Student: The target is the endolytic peptidoglycan transglycosylase RlpA: MPLRHAARAALACLALAGSVPCAQAEVASWYGSGHRTANGERFAPDGLTAAHRSLPFGTRVRVTYGRRSVVVRINDRGPFIAGRAIDLSRGAARAIGLSGVGRVHLAILG

The starting nanobody, numbered sequentially along its chain, is: QVQLVESGGGLAQAGGSLRLSCAASGRTSSLYIVAWFRQPPGKEREFVAAGQLSGGGTYYADSVKGRFTISRDNAKNTVYLQMNSLKPEDTAVYYCAASRYSSGSSESAFSYWGQGTQVTVSS

Computed backbone of the complex, before any changes:
Amino acid sequence: MPLRHAARAALACLALAGSVPCAQAEVASWYGSGHRTANGERFAPDGLTAAHRSLPFGTRVRVTYGRRSVVVRINDRGPFIAGRAIDLSRGAARAIGLSGVGRVHLAILG
Amino acid sequence: QVQLVESGGGLAQAGGSLRLSCAASGRTSSLYIVAWFRQPPGKEREFVAAGQLSGGGTYYADSVKGRFTISRDNAKNTVYLQMNSLKPEDTAVYYCAASRYSSGSSESAFSYWGQGTQVTVSS
Repeated sequence: MPLRHAARAALACLALAGSVPCAQAEVASWYGSGHRTANGERFAPDGLTAAHRSLPFGTRVRVTYGRRSVVVRINDRGPFIAGRAIDLSRGAARAIGLSGVGRVHLAILG
Repeated sequence: QVQLVESGGGLAQAGGSLRLSCAASGRTSSLYIVAWFRQPPGKEREFVAAGQLSGGGTYYADSVKGRFTISRDNAKNTVYLQMNSLKPEDTAVYYCAASRYSSGSSESAFSYWGQGTQVTVSS
């Protein structure tokens, strides 16, 4: 069922959908310099990897920015800045056209 | 080009306090963020707290929020971690780490690390 149907119908949410923002966009940024990632790999700026504070290493995540998506593998920890959920490698950011800080949707693929 | 030295670790009782220091020397003007990490016995190293060196932004792991406070003394090039209401779970080797402006705030971006200071919290 399309998300629009369920979310718009408000599921009769107590605070009318707005209070159940579980699918809200997350804030992403990216980084192009680093050494060893938290799982022990050498950071590869042009690879398809990301830092996340809690997802298990090796988790694959589809990151969507506008109409473009990329699948990244979690191999690092962070970002350690309030209000950000994920930091992409440079290669991953380029693949979706993220040039700075932006709102993305994250889908855990496993 | 940057050296970090932690101090202030030791023994504490549950409910007690300790203050850790991270003294920075060398080419410190390019540093953007200083963070504390810790490695509990037999566990992976984990993030504790971070402070941006300009703008004053801070960020804390959920497990330490409200109990730990990061601060700095720019004249001494020193970052502090005030640890209050200590719990046995806080037992770990604590590391200070720093990242340059262009390297970001994810763990691999921290290229300067201290040697660590042991904190032991008894019940």

All structures and binding outcomes here come from computed predictions of the interface, not from measurements.

The first candidate is S106L. The binder's Ser106 lies against target Tyr31 and hydrogen-bonds to Asp87. What does leucine do?

Tutor: It ranks far lower, and the model cannot place the binder with confidence. Leucine has no hydroxyl to offer Asp87, and its bulk probably crowds the site. The starting sequence remains the working design.

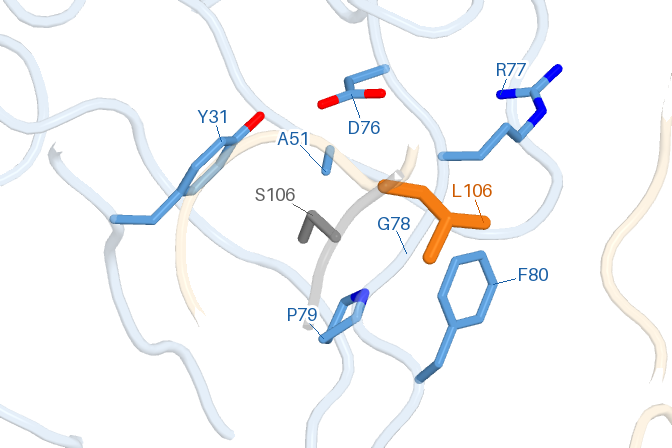
S106L overlaid on the earlier pose near target Tyr31, Asp76 and Arg77, with the old side chain gray, the new one orange and target residues blue. Each close-up shows one of several predicted models, with close polar atoms joined by dashes; the description keeps to bonds found in a majority of the models.

Student: What about F110Y+S111E? The binder's Phe110 only grazes target Phe80, and its Ser111 grazes target His35.

Tutor: The pair ranks far worse and yields no reliable complex, so it is dropped. Either mutation could be responsible, and such light contacts do not explain the fall.

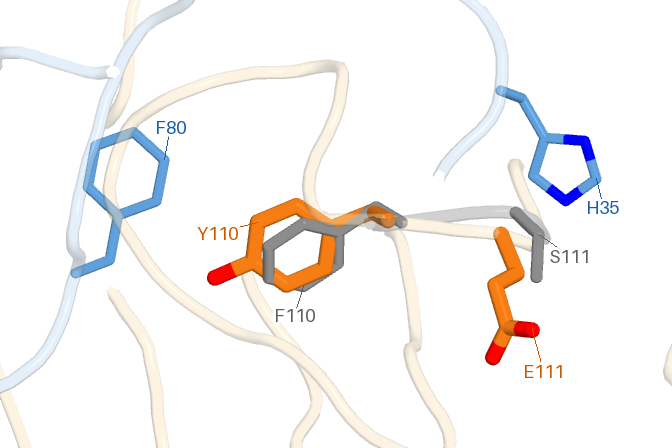
F110Y+S111E overlaid on the earlier pose, beside target His35 and Phe80.

Student: The binder's Ser105 rests on target Phe80 and Ile81, hydrogen-bonding to the Phe80 backbone through both its backbone and its hydroxyl. How does S105F fare?

Tutor: It ranks about the same, so serine stays. Phe105 keeps the backbone bond and lies against target Pro79 and Ile81, while binder Tyr101 gains contact with target Ser33. The new packing may offset the lost hydroxyl bond.

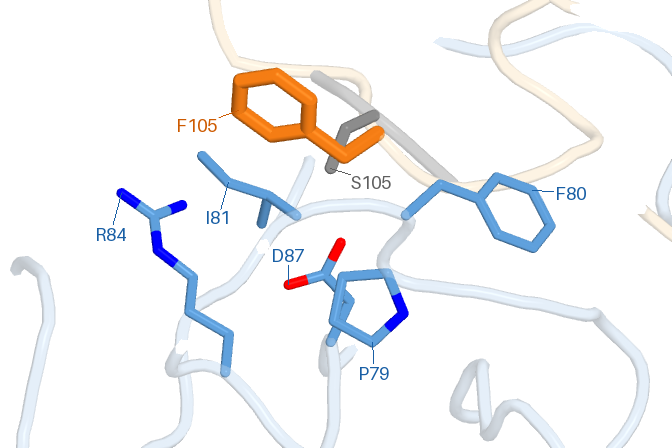
S105F among target Pro79, Phe80 and Ile81.

Student: Next is Y59E+S103L. The binder's Tyr59 hydrogen-bonds to target Arg53 and packs against it, Phe80, Ile81 and Ala82. Its Ser103 just brushes target Tyr31 and Ser33.

Tutor: This candidate is predicted to bind more weakly and is set aside. Glu59 retains only Phe80, while Leu103 meets target Trp30 and Gly100 and makes backbone hydrogen bonds with Ser29 and Arg84. Binder Tyr101 gains a bond to target Ser33, and binder Ser105 gains one to Ile81 but loses its backbone pairing with Phe80. A charge may suit that hydrophobic patch poorly, or leucine may pull CDR3 out of position.

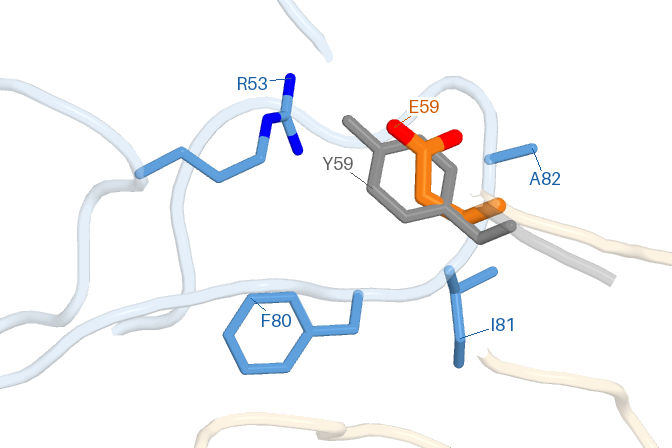
Y59E beside target Arg53, Phe80, Ile81 and Ala82.

Student: And S103N+S108G? Binder Ser103 has only those faint contacts. Binder Ser108 touches target Thr37, pairs with the His35 backbone, and bonds to Asp76 through backbone and side chain.

Tutor: This ranks higher and becomes the working design. Asn103 only skims Tyr31, Gly108 keeps the backbone bonds to His35 and Asp76, and binder Ala109 now settles against target Tyr31. Glycine may let the loop sit more snugly, though neither mutation can be credited alone.

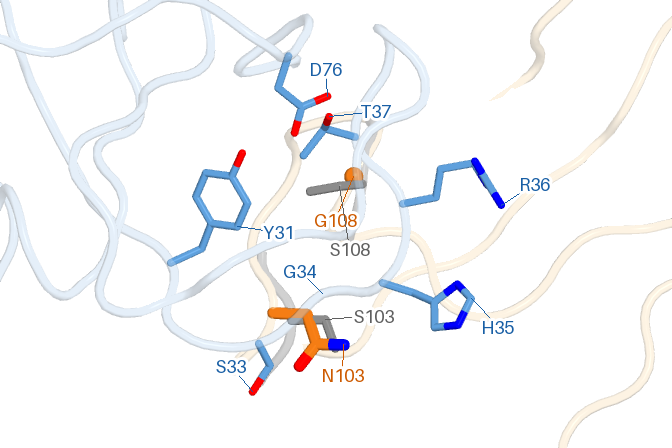
S103N+S108G with target Tyr31, His35, Thr37 and Asp76.

Student: Binder Ser106 now contacts target Tyr31 and Asp87, still hydrogen-bonding to the latter. What happens with S106D?

Tutor: By the model, it is far less likely to bind, and no dependable pose emerges. Aspartate would replace a hydrogen-bond donor with a negative charge next to Asp87. Together with the leucine result, this suggests a need for a small, neutral donor.

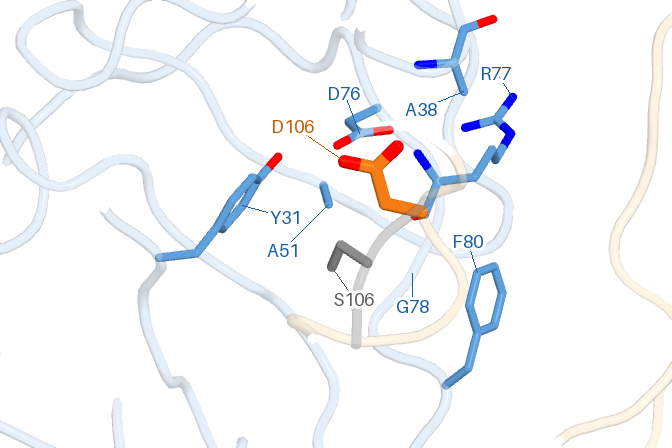
S106D overlaid on the earlier pose, near target Tyr31, Asp76 and Arg77.

Student: How about N103L+S105E? Binder Asn103 hardly reaches target Tyr31, whereas binder Ser105 bonds to target Phe80 and rests on it and Ile81.

Tutor: It ranks far below the working design, with no trustworthy placement. Glutamate might be repelled by nearby target Asp87, and leucine might disturb the loop, but their effects cannot be separated.

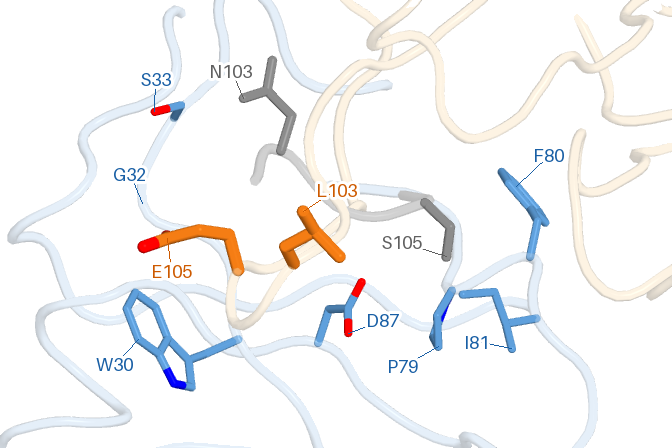
N103L+S105E overlaid on the earlier pose, with target Trp30, Phe80, Ile81 and Asp87.

Student: Then take N103M alone, replacing that same light touch on target Tyr31.

Tutor: Predicted binding is much weaker, so asparagine stays. Met103 lies against target Trp30 and Gly100, and binder Tyr59 loses its hydrogen bond to target Arg53. Leu103 reaches the same spot in an earlier candidate, so a larger hydrophobic residue here may draw the binder into a less favorable arrangement.

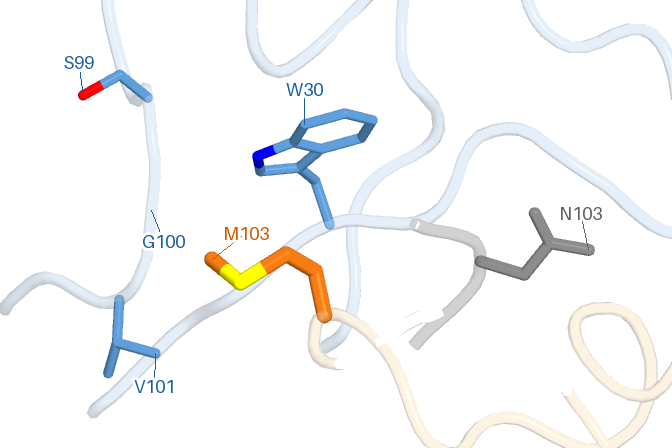
N103M near target Trp30 and Gly100, with the old binder overlaid on the new pose.

Student: S105P removes the binder hydroxyl that bonds to the backbone of target Phe80, beside Ile81. How does it rank?

Tutor: About level, and it is not adopted. Pro105 preserves the backbone pairing with Phe80 and the packing against Phe80 and Ile81, so its ring seems compatible with the loop's shape. Binder Tyr59 also loses contact with target Arg53, with no evident net cost.

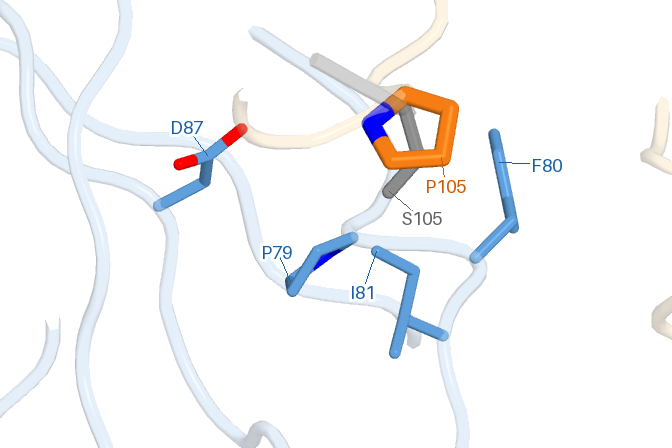
S105P beside target Pro79, Phe80 and Ile81.

Student: What of F110V? The binder's Phe110 makes only glancing contact with target Phe80.

Tutor: It ranks far worse, and the model finds no convincing complex. That slight contact does not account for it. Perhaps the phenyl ring supports the shape of CDR3 in a way valine cannot.

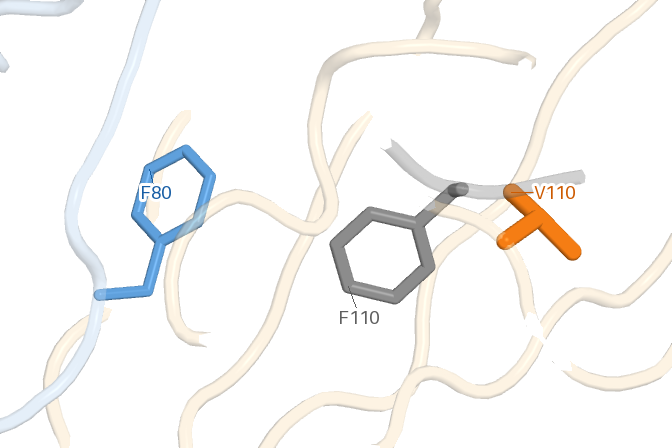
F110V next to target Phe80.

Student: The binder's Ala109 sits against target Tyr31. What does A109L give?

Tutor: A candidate much less likely to bind, by the model, with no well-defined pose. Alanine's methyl group probably fills a space too small for leucine.

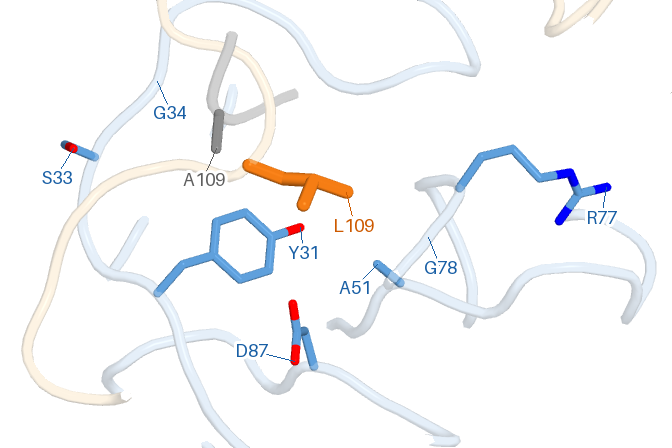
A109L among target Tyr31, Ser33, Gly34 and Asp87.

Student: And G108L? Binder Gly108 uses its backbone to hydrogen-bond with target His35 and Asp76.

Tutor: It ranks far lower and cannot be placed reliably, so glycine stays. Serine and glycine both fit here, which suggests that a bulky side chain keeps the backbone from reaching its partners.

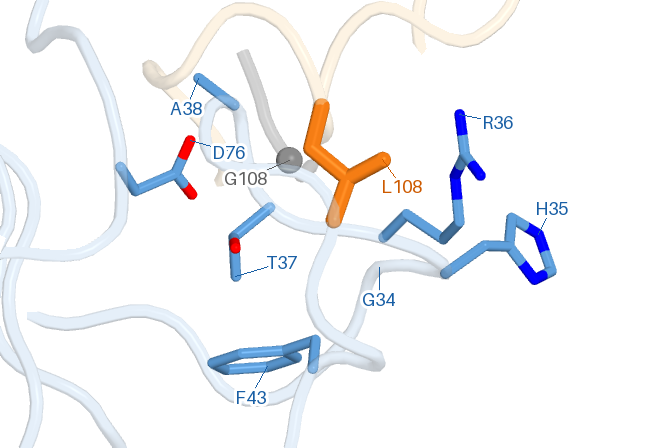
G108L among target His35, Thr37, Phe43 and Asp76.

Student: In CDR1 of the working design, Tyr32 only just reaches target Ile81. What does Y32F do?

Tutor: It is predicted to bind more tightly and is carried forward. Phe32 now packs against Ile81. Removing the hydroxyl probably lets the ring settle onto this hydrophobic side chain without burying a polar group.

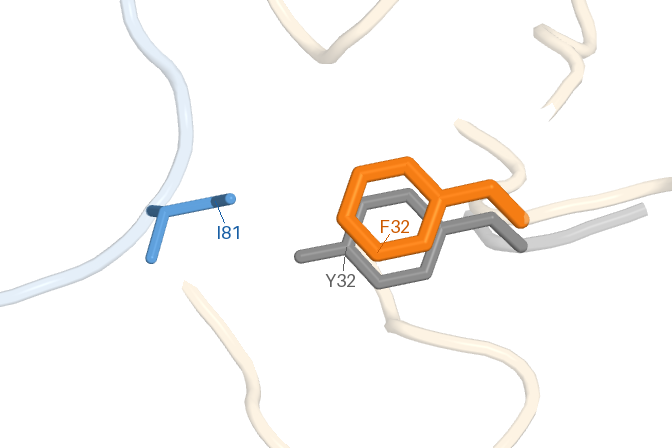
Y32F beside target Ile81.

Student: Next is Y59L. Binder Tyr59 currently hydrogen-bonds to target Arg53 and lies against it, Phe80 and Ala82.

Tutor: This ranks better and becomes the working design. Leu59 gives up Arg53 but keeps Phe80 and Ala82. Nonpolar fit seems to matter more here than the hydrogen bond, consistent with the lower rank of the candidate carrying Glu59.

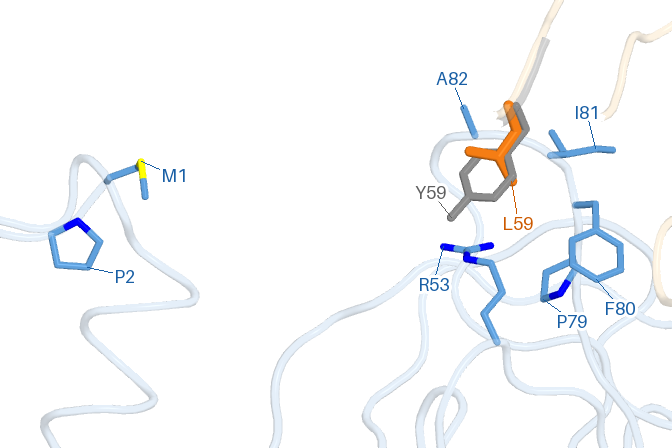
Y59L with target Arg53, Phe80, Ile81 and Ala82.

Student: What about L59Y+G104A? Binder Leu59 rests on target Phe80 and Ala82, and binder Gly104 lightly brushes target Trp30, Tyr31 and Asp87.

Tutor: It ranks lower and is not kept. Tyr59 now touches target Ile81, and Ala104 has no consistent contact. Binder Glu44 gains a salt bridge to target Arg77, while binder Ser105 meets target Pro79 and trades its hydroxyl bond to Phe80 for one to Asp87. Binder Phe32 and Gln52 both lose Ile81. The interface appears to shift, but undoing the favorable Y59L could explain the drop without any harm from alanine.

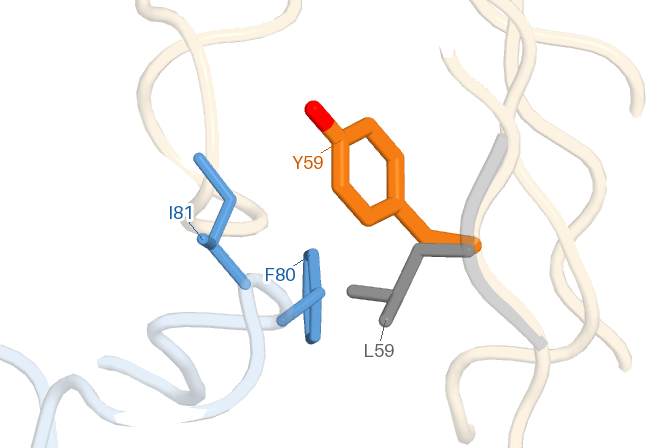
L59Y near target Phe80 and Ile81, with the old binder overlaid on the new pose.

Student: In the working design, Ser105 still bonds to target Phe80 and contacts it and Ile81. How does S105M do?

Tutor: It ranks far worse, with no credible bound arrangement. Phenylalanine and proline are tolerated in earlier designs, so neither size nor loss of the hydroxyl is a sufficient explanation. The cause is unclear.

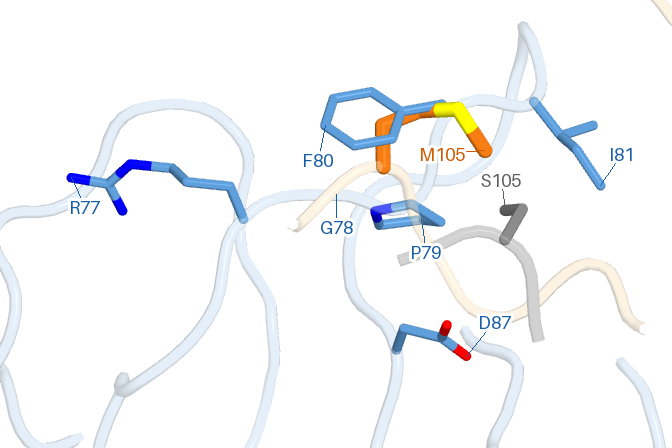
S105M overlaid on the earlier pose, near target Pro79, Phe80 and Ile81.

Student: And S105D, at that same serine against target Phe80 and Ile81?

Tutor: It is predicted to bind far more weakly. Asp105 packs against target Pro79, Phe80 and Ile81 and bonds to the backbones of the last two, but the backbone-to-backbone pairing is gone. Its charge also sits close to target Asp87, and that repulsion plausibly outweighs the added contacts.

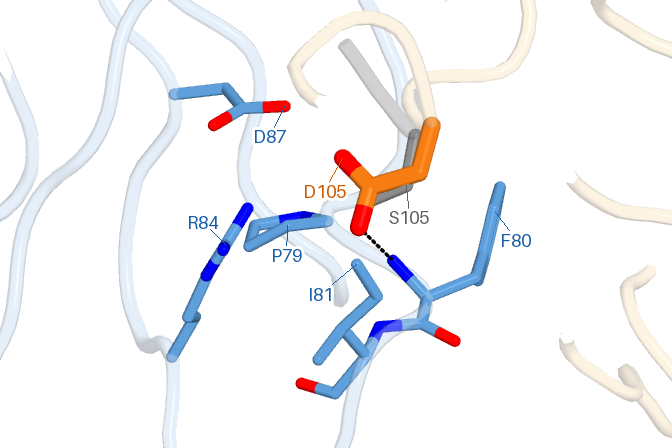
S105D with target Pro79, Phe80, Ile81 and Asp87.

Student: Consider Q52L+G104T. Binder Gln52 lies against target Ile81, and binder Gly104 skims target Trp30, Tyr31 and Asp87.

Tutor: The pair ranks much lower and is discarded. Leu52 still touches Ile81, Thr104 packs against Tyr31, and binder Ser105 gains a bond to the Ile81 backbone. These contacts do not explain the loss. The loop may need glycine's flexibility at 104, but no candidate changes that position alone.

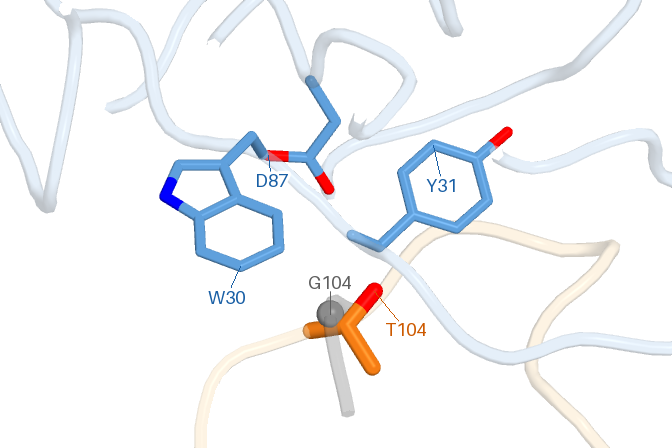
G104T beside target Trp30, Tyr31 and Asp87.

Student: What does G108L do now that the binder has Phe32 and Leu59? Its Gly108 still makes backbone bonds to target His35 and Asp76.

Tutor: Again the model rates it far less likely to bind and settles on no pose. The gains elsewhere apparently cannot make room for leucine here.

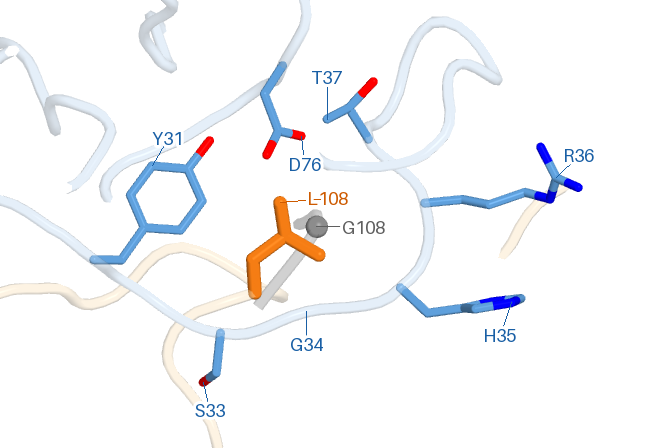
G108L near target Gly34, His35, Thr37 and Asp76.

Student: Which design comes out best overall?

Tutor: The one carrying Y32F+Y59L+S103N+S108G. It ranks far higher than the start and has a confidently predicted interface. Its sequence is: QVQLVESGGGLAQAGGSLRLSCAASGRTSSLFIVAWFRQPPGKEREFVAAGQLSGGGTLYADSVKGRFTISRDNAKNTVYLQMNSLKPEDTAVYYCAASRYSNGSSEGAFSYWGQGTQVTVSS

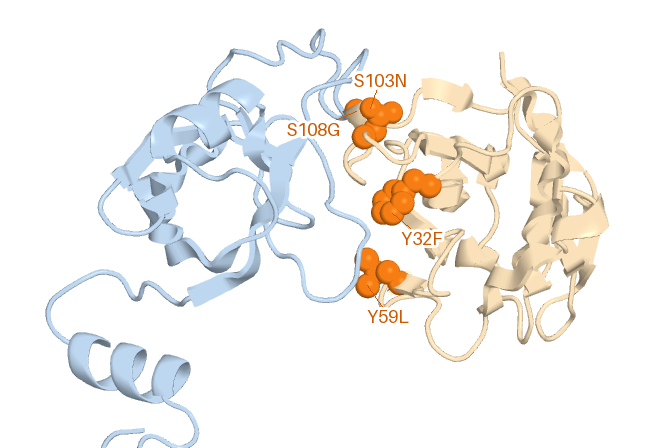
The whole final complex, with the target pale blue, the binder pale orange and the side chains that differ from the start as orange spheres.

Student: So what does this target want from a binder?

Tutor: The predictions favor a largely nonpolar cover for target Phe80, Ile81 and Ala82. The binder's framework residues Phe37 and Phe47 meet Phe80, its Leu59 meets Phe80 and Ala82, and its Phe32 and Gln52 meet Ile81. At binder positions 32 and 59, these nonpolar side chains outrank tyrosine, even at the price of the bond to target Arg53.

They also favor a close-fitting CDR3 made mostly of small residues, with much of the hydrogen bonding done by the backbone. Binder Ser105 pairs with target Phe80, binder Glu107 with target Arg77, and binder Gly108 with target His35 and Asp76. Binder Ser106 offers its hydroxyl to target Asp87 and, along with binder Ala109, fits against target Tyr31.

In the binder, the predictions argue against leucine's bulk at 106, 108 and 109, acidic residues at 105 and 106, and long hydrophobic side chains at 103. Position 105 tolerates phenylalanine or proline without gain, but methionine fares badly. Phe110 is worth keeping despite its slight contact, and so, less certainly, is Gly104. Several candidates gain contacts yet rank lower, so the model appears to reward preserving this loop's fit over reaching for new partners.